# Antibody substitutions against an antibiotic biosynthesis monooxygenase

The target was an antibiotic biosynthesis monooxygenase from Alphaproteobacteria.

Target sequence: MILERALITVKPGQAEAFKAAFALARPHIEGSKGCRKVEMRPGIENPEDFLLLVWWDMLEDHTVGFRQSDAFTQWRAILGPLFAAPPAVVHHEEPL

Starting antibody Fv, numbered sequentially along each chain: VH: QVQLVQSGAEVKKPGASVKVSCRASGYTFTLYFISWVRQAPGQGLEWMGWIAPSNGEADYSQKLQGRVTMTTDTSTNTVYMELRTLQSDDTAVYYCARLSYSVEDGNIIIAFDVWGQGTTVTVSS VL: DVVMTQSPLSLPVTLGQPASISCRSSQSIDPSLPLYDLNWFQQGPGQSPRRLIYKASNRDSGVPDRFSGSGSGTDFTLKISRVEAEDVGVYYCMQLPLLRFTFGGGTKVEIK

Every structure and outcome here is a computed prediction, with no affinity measurement behind it.

## Trial 1: VH p.Leu31Phe, VH p.Ser54His and VL p.Leu99Pro

This combination ranked far worse than the starting design, the first parent sequence. VH Leu31 and Ser54 had rested against target Pro27, and VL Leu99 against target Ala20 and Leu24. The variant could not be placed reliably, so its contacts were unknown. Larger rings may have crowded Pro27, or proline may have distorted CDR-L3.

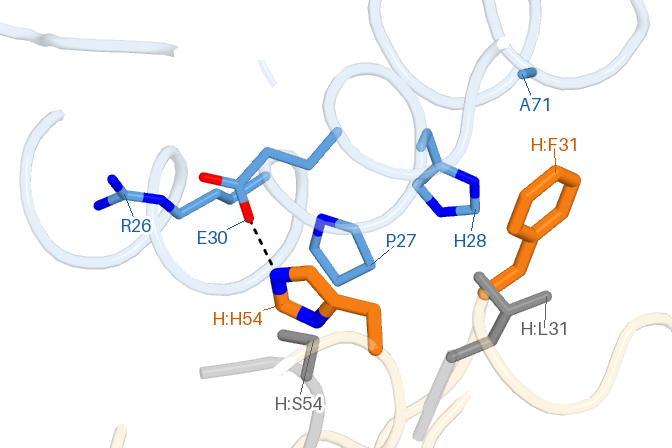
VH p.Ser54His and p.Leu31Phe near target Pro27, His28 and Glu30, with old side chains gray, new ones orange and target residues blue. Each close-up shows one of several predicted models, with close polar atoms joined by dashes; only those that persist from model to model count as bonds in the text.

## Trial 2: VH p.Leu99Tyr, VH p.Val103Glu and VL p.Leu98Lys

The variant ranked far worse. VH Leu99 had grazed target Leu24, VH Val103 had met target Ala77, and VL Leu98 had covered target Glu16 and Ala17. No dependable complex emerged. Burying new charges against alanines, which cannot compensate them, was one plausible cost.

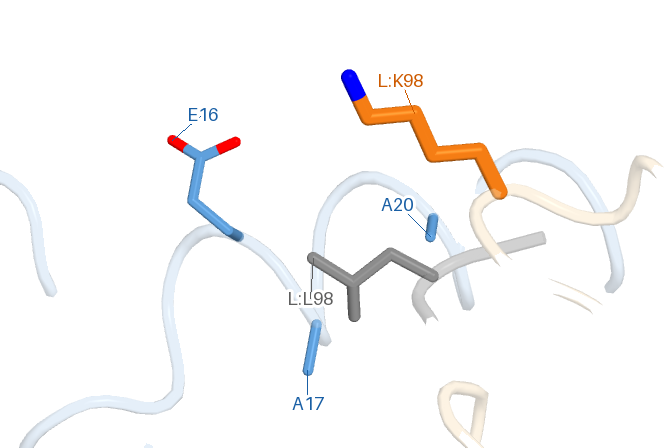
VL p.Leu98Lys beside target Glu16, Ala17 and Ala20.

## Trial 3: VH p.Leu31Tyr, VH p.Ser54Thr and VL p.Leu35Ile

These substitutions ranked far below the parent sequence. VH Tyr31 shifted from target Pro27 to His28, while VH Thr54 kept Pro27 and added Glu30. In CDR-L1, Leu35 had sat against target Ala20 and Ala21, but isoleucine only skimmed Ala17 and Ala21. VL Leu98 also lost target Ala17, suggesting a looser fit along this helix.

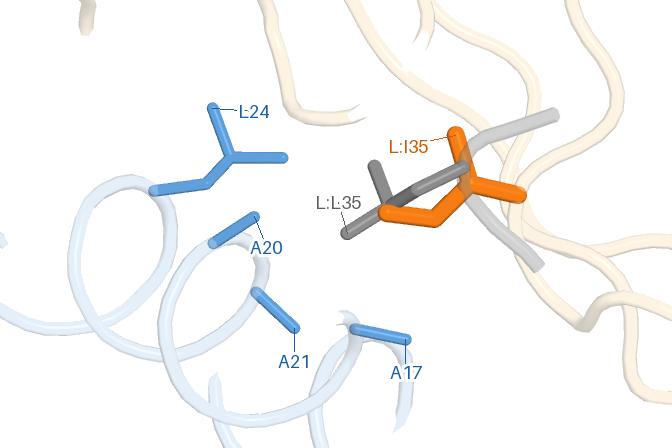
VL p.Leu35Ile near target Ala17, Ala20 and Ala21.

## Trial 4: VH p.Phe33Ser and VH p.Tyr101Arg

The pair ranked far worse, with no trustworthy binding geometry. VH Phe33 had covered target Ala23 and Leu24, while VH Tyr101 had lain against target Ile78 and hydrogen-bonded to His28. Trading both rings for polar side chains probably left this largely hydrophobic surface poorly matched.

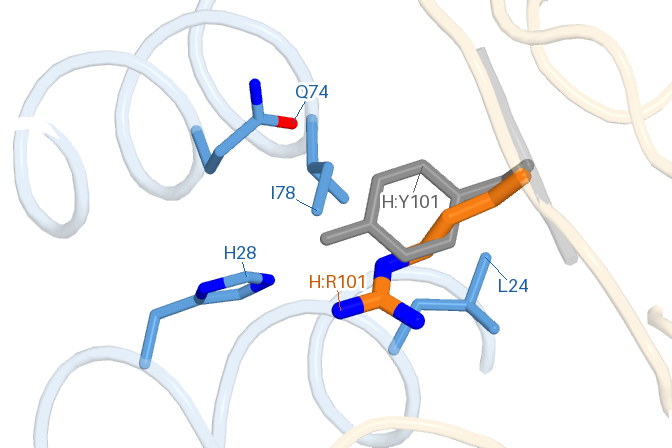
VH p.Tyr101Arg among target Leu24, His28, Gln74 and Ile78.

## Trial 5: VH p.Gly106Asn, VH p.Asn107Leu and VL p.Tyr36Ala

This set ranked better and became the parent sequence. In CDR-H3, Gly106 had only brushed target Pro81; asparagine supplied a side chain that settled against it. VH 107 and VL 36 made no consistent target contact before or after. VL Pro34 also reached target Pro81, while VL Leu35 left target Ala20 and Ala21. Covering Pro81 may have helped, though no substitution was isolated.

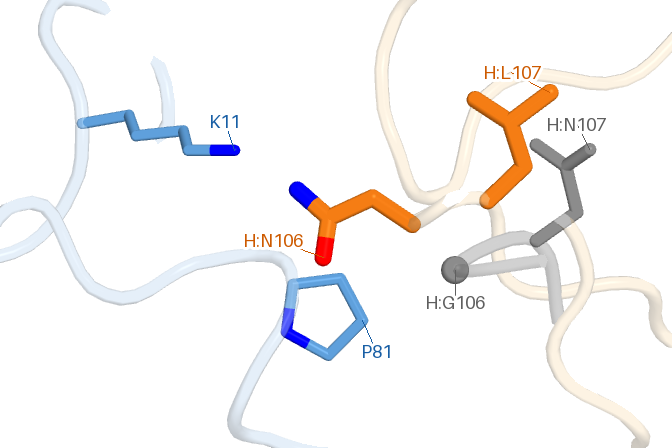
VH p.Gly106Asn and p.Asn107Leu near target Lys11 and Pro81.

## Trial 6: VH p.Val103Ile, VH p.Asn106Phe and VH p.Ile108Trp

Enlarging these CDR-H3 residues gave a far worse ranking. VH Ile103 kept target Ala77, and VH Trp108 extended from target Pro81 to Ala21 and Ile78, but VH Phe106 lost Pro81. Tryptophan's wider reach did not rescue the set, perhaps because the added bulk strained the loop.

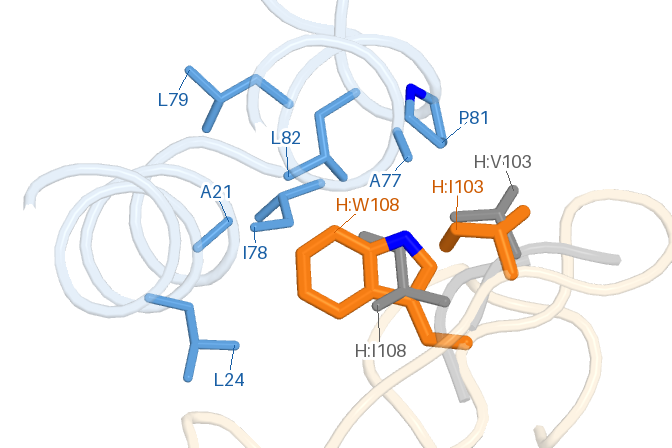
VH p.Ile108Trp and p.Val103Ile near target Ala21, Ala77, Ile78 and Pro81.

## Trial 7: VH p.Phe33Met, VH p.Ser54Arg and VH p.Asn106Tyr

The result ranked worse. VH Met33 preserved contact with target Ala23 and Leu24, as VH Tyr106 did with target Pro81. VH Arg54 kept target Pro27 and added a salt bridge to Glu30 and a hydrogen bond to its backbone. These contacts did not explain the decline, although exposed salt bridges often barely repay the cost of displacing water.

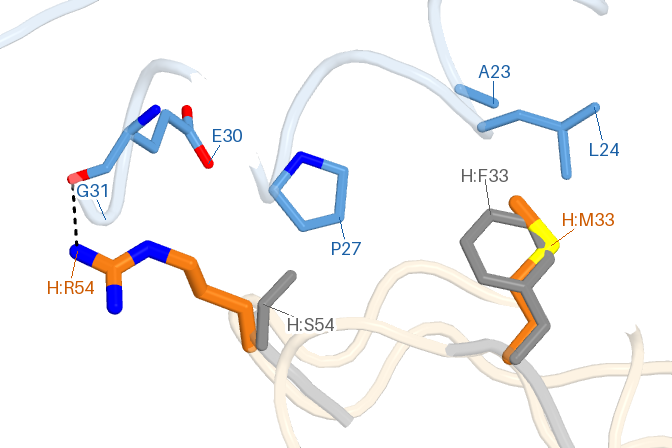
VH p.Ser54Arg and p.Phe33Met near target Ala23, Leu24, Pro27 and Glu30.

## Trial 8: VH p.Leu31His, VH p.Tyr101Phe and VL p.Leu33Asp

Together these ranked far worse, and the complex was too uncertain to interpret. In the parent sequence, VH Leu31 met target Pro27 and His28, VH Tyr101 touched target Ile78 and hydrogen-bonded to Gln74, and VL Leu33 grazed target Gln14. Phenylalanine lacked the bonding hydroxyl, but either new polar residue could also have been responsible.

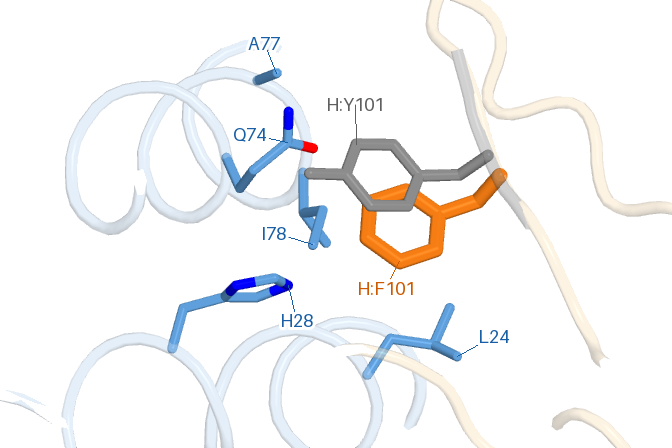
VH p.Tyr101Phe near target His28, Gln74 and Ile78.

## Trial 9: VH p.Asn55Ser and VL p.Pro97Arg

The ranking stayed about level, and the parent sequence was kept. Shortening VH Asn55 removed faint contacts with target Arg26 and Glu30, while neither residue at VL 97 engaged the target. VL Leu35 regained target Ala20 and Ala21, and VH Leu107 found target Ile78, but VH Asn106 and VL Pro34 released target Pro81. These shifts may have cancelled out.

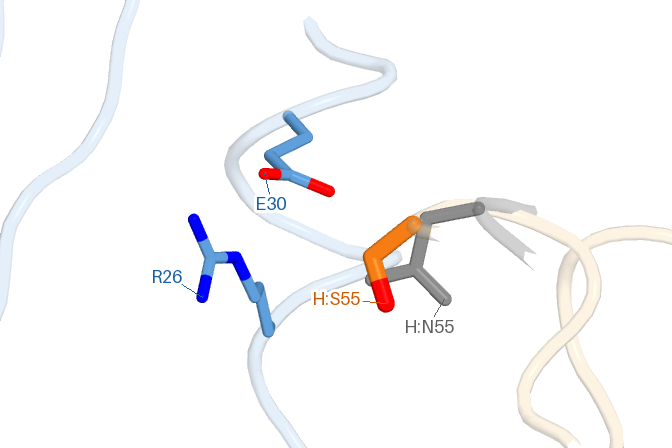
VH p.Asn55Ser beside target Arg26 and Glu30.

## Trial 10: VH p.Val103Lys and VL p.Leu35Phe

This pair ranked worse. VH Lys103 still lay against target Ala77, while VL Phe35 spread over target Ala20, Ala21 and Leu24 in place of leucine's contact with Ala17. VL Pro34 lost target Pro81 and gained Ala17. The ring may have displaced its loop, or lysine's charge may have suited the nonpolar site poorly.

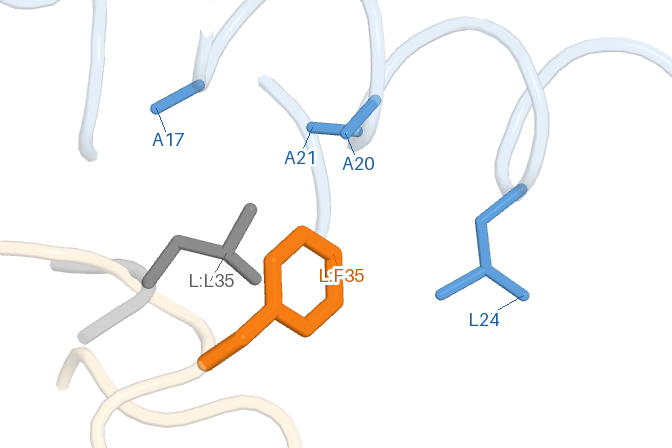
VL p.Leu35Phe near target Ala17, Ala20, Ala21 and Leu24.

## Trial 11: VH p.Phe33Tyr and VL p.Leu33Phe

The design ranked far worse and had no convincing docked arrangement. Tyrosine added a hydroxyl where VH Phe33 had met target Ala23 and Leu24, side chains unable to hydrogen-bond with it. That was a possible penalty, as was extra bulk at VL 33, previously just within reach of target Gln14.

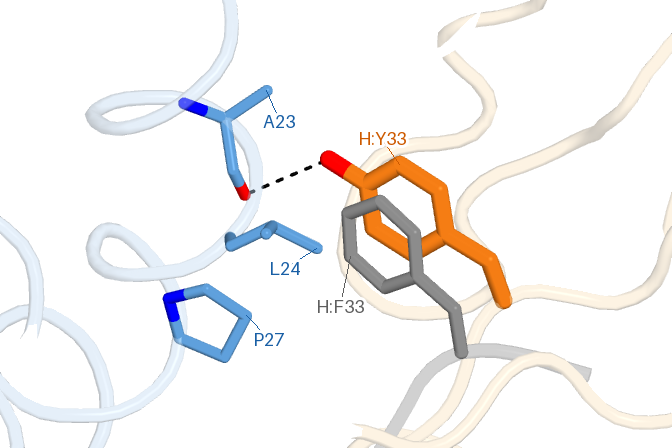
VH p.Phe33Tyr near target Ala23, Leu24 and Pro27.

## Trial 12: VL p.Leu33Glu and VL p.Leu99Phe

These substitutions ranked far worse, leaving the antibody's placement unresolved. Glutamate introduced charge near target Gln14, and phenylalanine replaced the CDR-L3 leucine against target Ala20 and Leu24. As with proline in trial 1, that site may have needed leucine's shape, though neither replacement was tested alone.

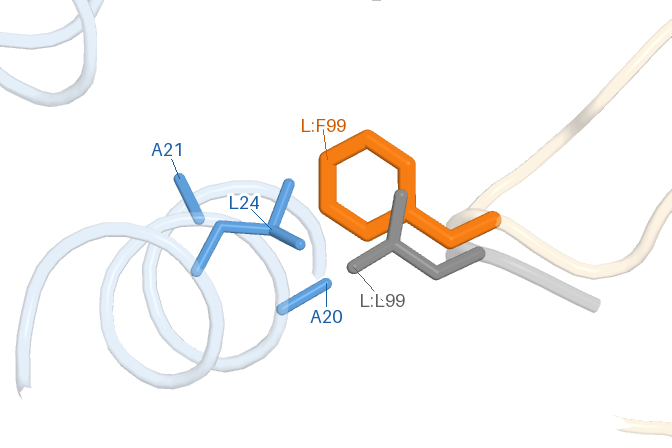
VL p.Leu99Phe near target Ala20, Ala21 and Leu24.

## Trial 13: VH p.Phe33Met and VH p.Tyr101Ser

This variant ranked about the same and was not carried forward. VH Met33 retained target Ala23 and Leu24. VH Ser101 gave up tyrosine's hydrogen bond to target Gln74 and only lightly touched Gln74 and Ile78. Neither aromatic ring was therefore indispensable in this background.

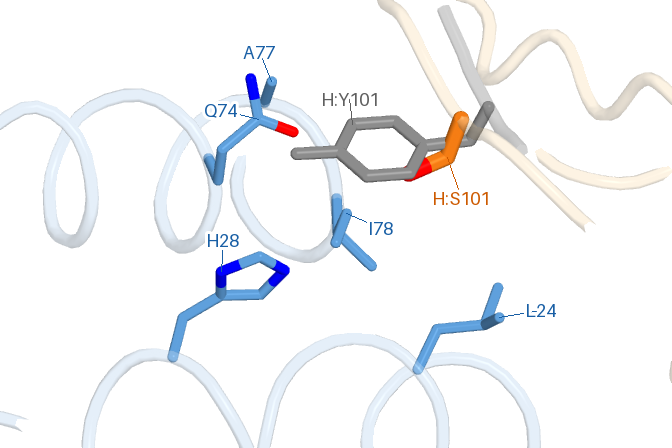
VH p.Tyr101Ser near target His28, Gln74 and Ile78.

## Trial 14: VH p.Tyr101Val, VH p.Ile108Val and VL p.Leu33Thr

Again the ranking hardly moved, and the parent sequence stayed. VH Val101 lost the bond to target Gln74 but kept Ile78 and reached Leu24, which VH Ile110 also gained. VH Val108 held target Pro81, and VL Thr33 still skimmed target Gln14. Nonpolar packing may have offset the missing bond.

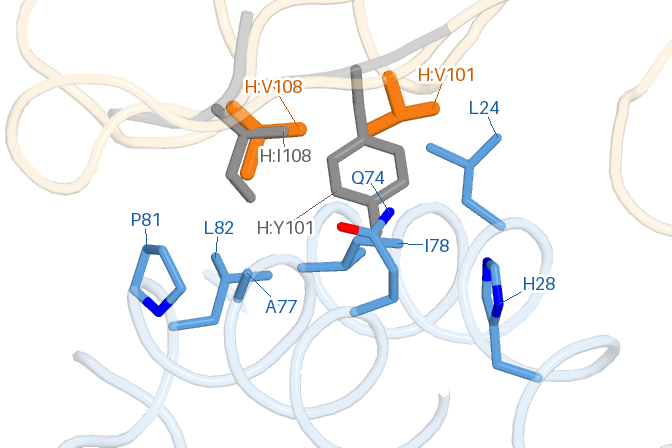
VH p.Tyr101Val and p.Ile108Val near target Leu24, Gln74, Ile78 and Pro81.

## Trial 15: VH p.Phe33Leu and VL p.Pro97Arg

The pair ranked better and became the parent sequence. VH Leu33 kept target Leu24 but lost Ala23, and VL Arg97 made no stable target contact. VL Leu35 recovered target Ala20 and Ala21 and VL Pro34 gained target Gln14, while VL Pro34 and VH Asn106 left target Pro81. Since Arg97 had also appeared in the level trial 9, the smaller hydrophobic residue at VH 33 was a plausible but unproven contributor.

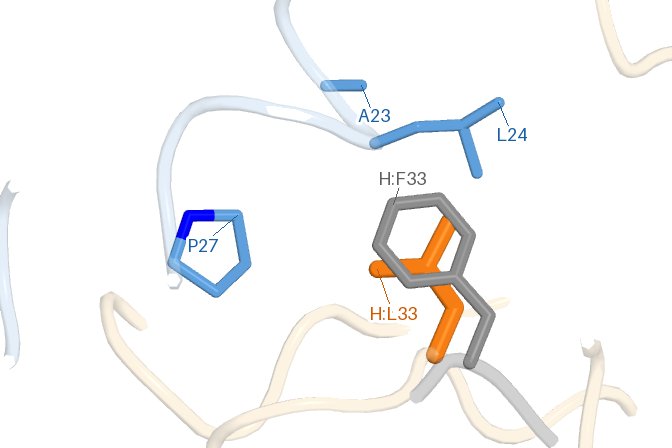
VH p.Phe33Leu near target Ala23, Leu24 and Pro27.

## Trial 16: VH p.Tyr101Ile, VH p.Ile110Tyr and VL p.Leu35Gly

This set ranked far worse and yielded no reliable complex. VH Tyr101 had been hydrogen-bonding to target His28 and touching Ile78, while VH Ile110 had lacked a consistent contact. Glycine removed the VL side chain covering target Ala20 and Ala21. That gap, or crowding from VH Tyr110, could have mattered.

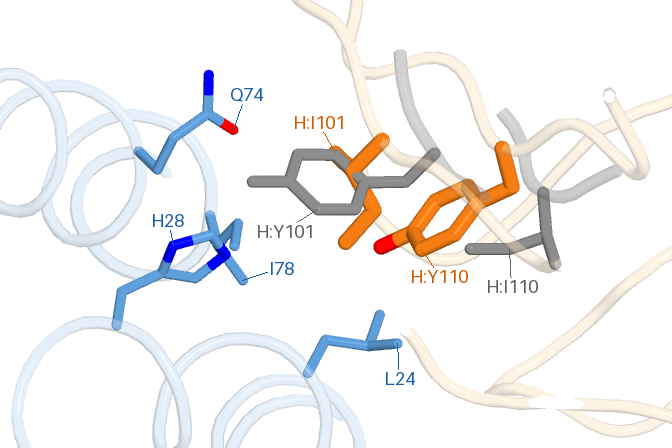
VH p.Tyr101Ile and p.Ile110Tyr near target Leu24, His28 and Ile78.

## Trial 17: VH p.Asn55Ser, VH p.Ala111Asn and VL p.Leu96Asn

The combination ranked better and became the parent sequence. VH Ser55 settled against target Arg26, where asparagine had only grazed Arg26 and Glu30. VH 111 and VL 96 made no lasting target contact before or after. VH Asn106 regained target Pro81, and VH Ile108 picked up target Leu24 as VH Leu33 lost it. Ser55 had brought no gain in trial 9, so the new asparagines may have helped indirectly by reshaping the loops.

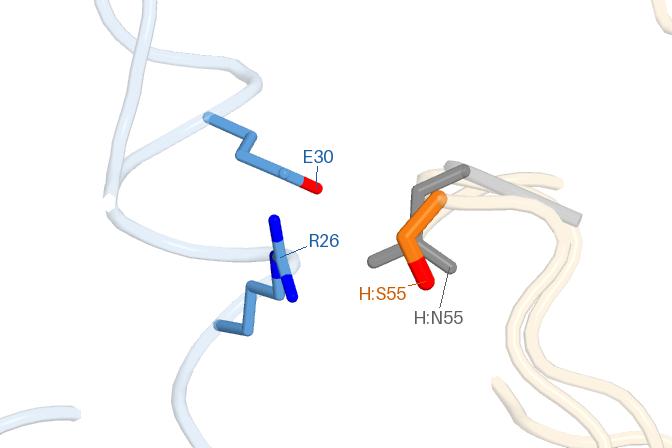
VH p.Asn55Ser next to target Arg26 and Glu30.

## Trial 18: VH p.Trp50Met, VL p.Pro34Leu and VL p.Leu35Val

These substitutions ranked worse. VH Met50 lost tryptophan's contact with target Ala23. VL Leu34 kept target Leu82 but exchanged Gln14 and Ala17 for Pro81, and VL Val35 moved from target Ala20 and Ala21 to Ala17. A new salt bridge between VH Glu57 and target Arg26 apparently could not make up for the disturbed packing.

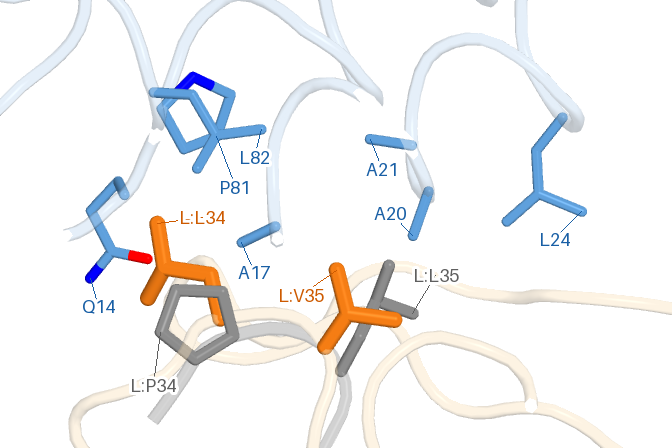
VL p.Pro34Leu and p.Leu35Val near target Ala17, Ala20, Ala21, Pro81 and Leu82.

## The final design

The best design came from trial 17 and carried the substitutions of trials 5, 15 and 17. It ranked far better than the start, with a confidently predicted interface.

Final sequence: VH: QVQLVQSGAEVKKPGASVKVSCRASGYTFTLYLISWVRQAPGQGLEWMGWIAPSSGEADYSQKLQGRVTMTTDTSTNTVYMELRTLQSDDTAVYYCARLSYSVEDNLIIINFDVWGQGTTVTVSS VL: DVVMTQSPLSLPVTLGQPASISCRSSQSIDPSLPLADLNWFQQGPGQSPRRLIYKASNRDSGVPDRFSGSGSGTDFTLKISRVEAEDVGVYYCMQNRLLRFTFGGGTKVEIK

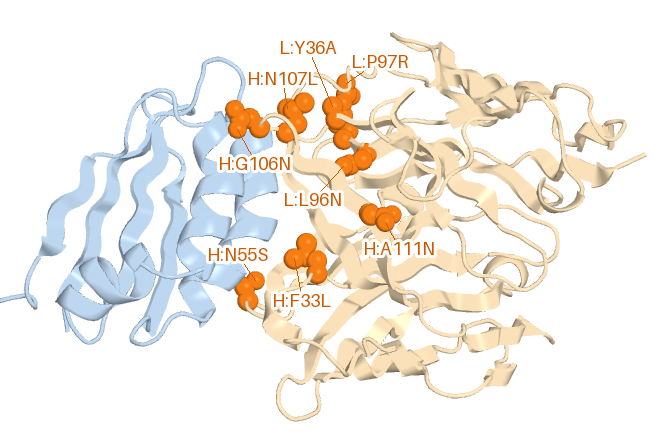
The final complex, with the target pale blue, the antibody pale orange and side chains differing from the start as orange spheres.

## What this target wants from a binder

The predictions favored mostly medium-sized hydrophobic side chains against the target's helices. VL Leu35, Leu98 and Leu99 covered the stretch from target Glu16 to Leu24, with VL Pro34 against target Gln14, Ala17 and Leu82. VH Trp50 met target Ala23, and VH Leu31 met Pro27 and His28. In CDR-H3, Val103 covered target Ala77, Ile108 and Ile110 shared Leu24, and Ile108 also reached Ile78.

Small polar residues suited the edges: VH Ser54 hydrogen-bonding to target Glu30, Ser55 against Arg26 and Asn106 against Pro81. VH Tyr101 hydrogen-bonded to target His28 and Gln74, although serine and valine were tolerated there in some combinations.

The predictions disfavored sets with rings at VH 31, charges at VH 103, larger residues at VH 54, or any tested replacement of VL Leu35, Leu98 or Leu99. Because substitutions always came in groups, these remained patterns rather than single-residue rules. Overall, a close nonpolar fit was favored over extra bulk or new salt bridges.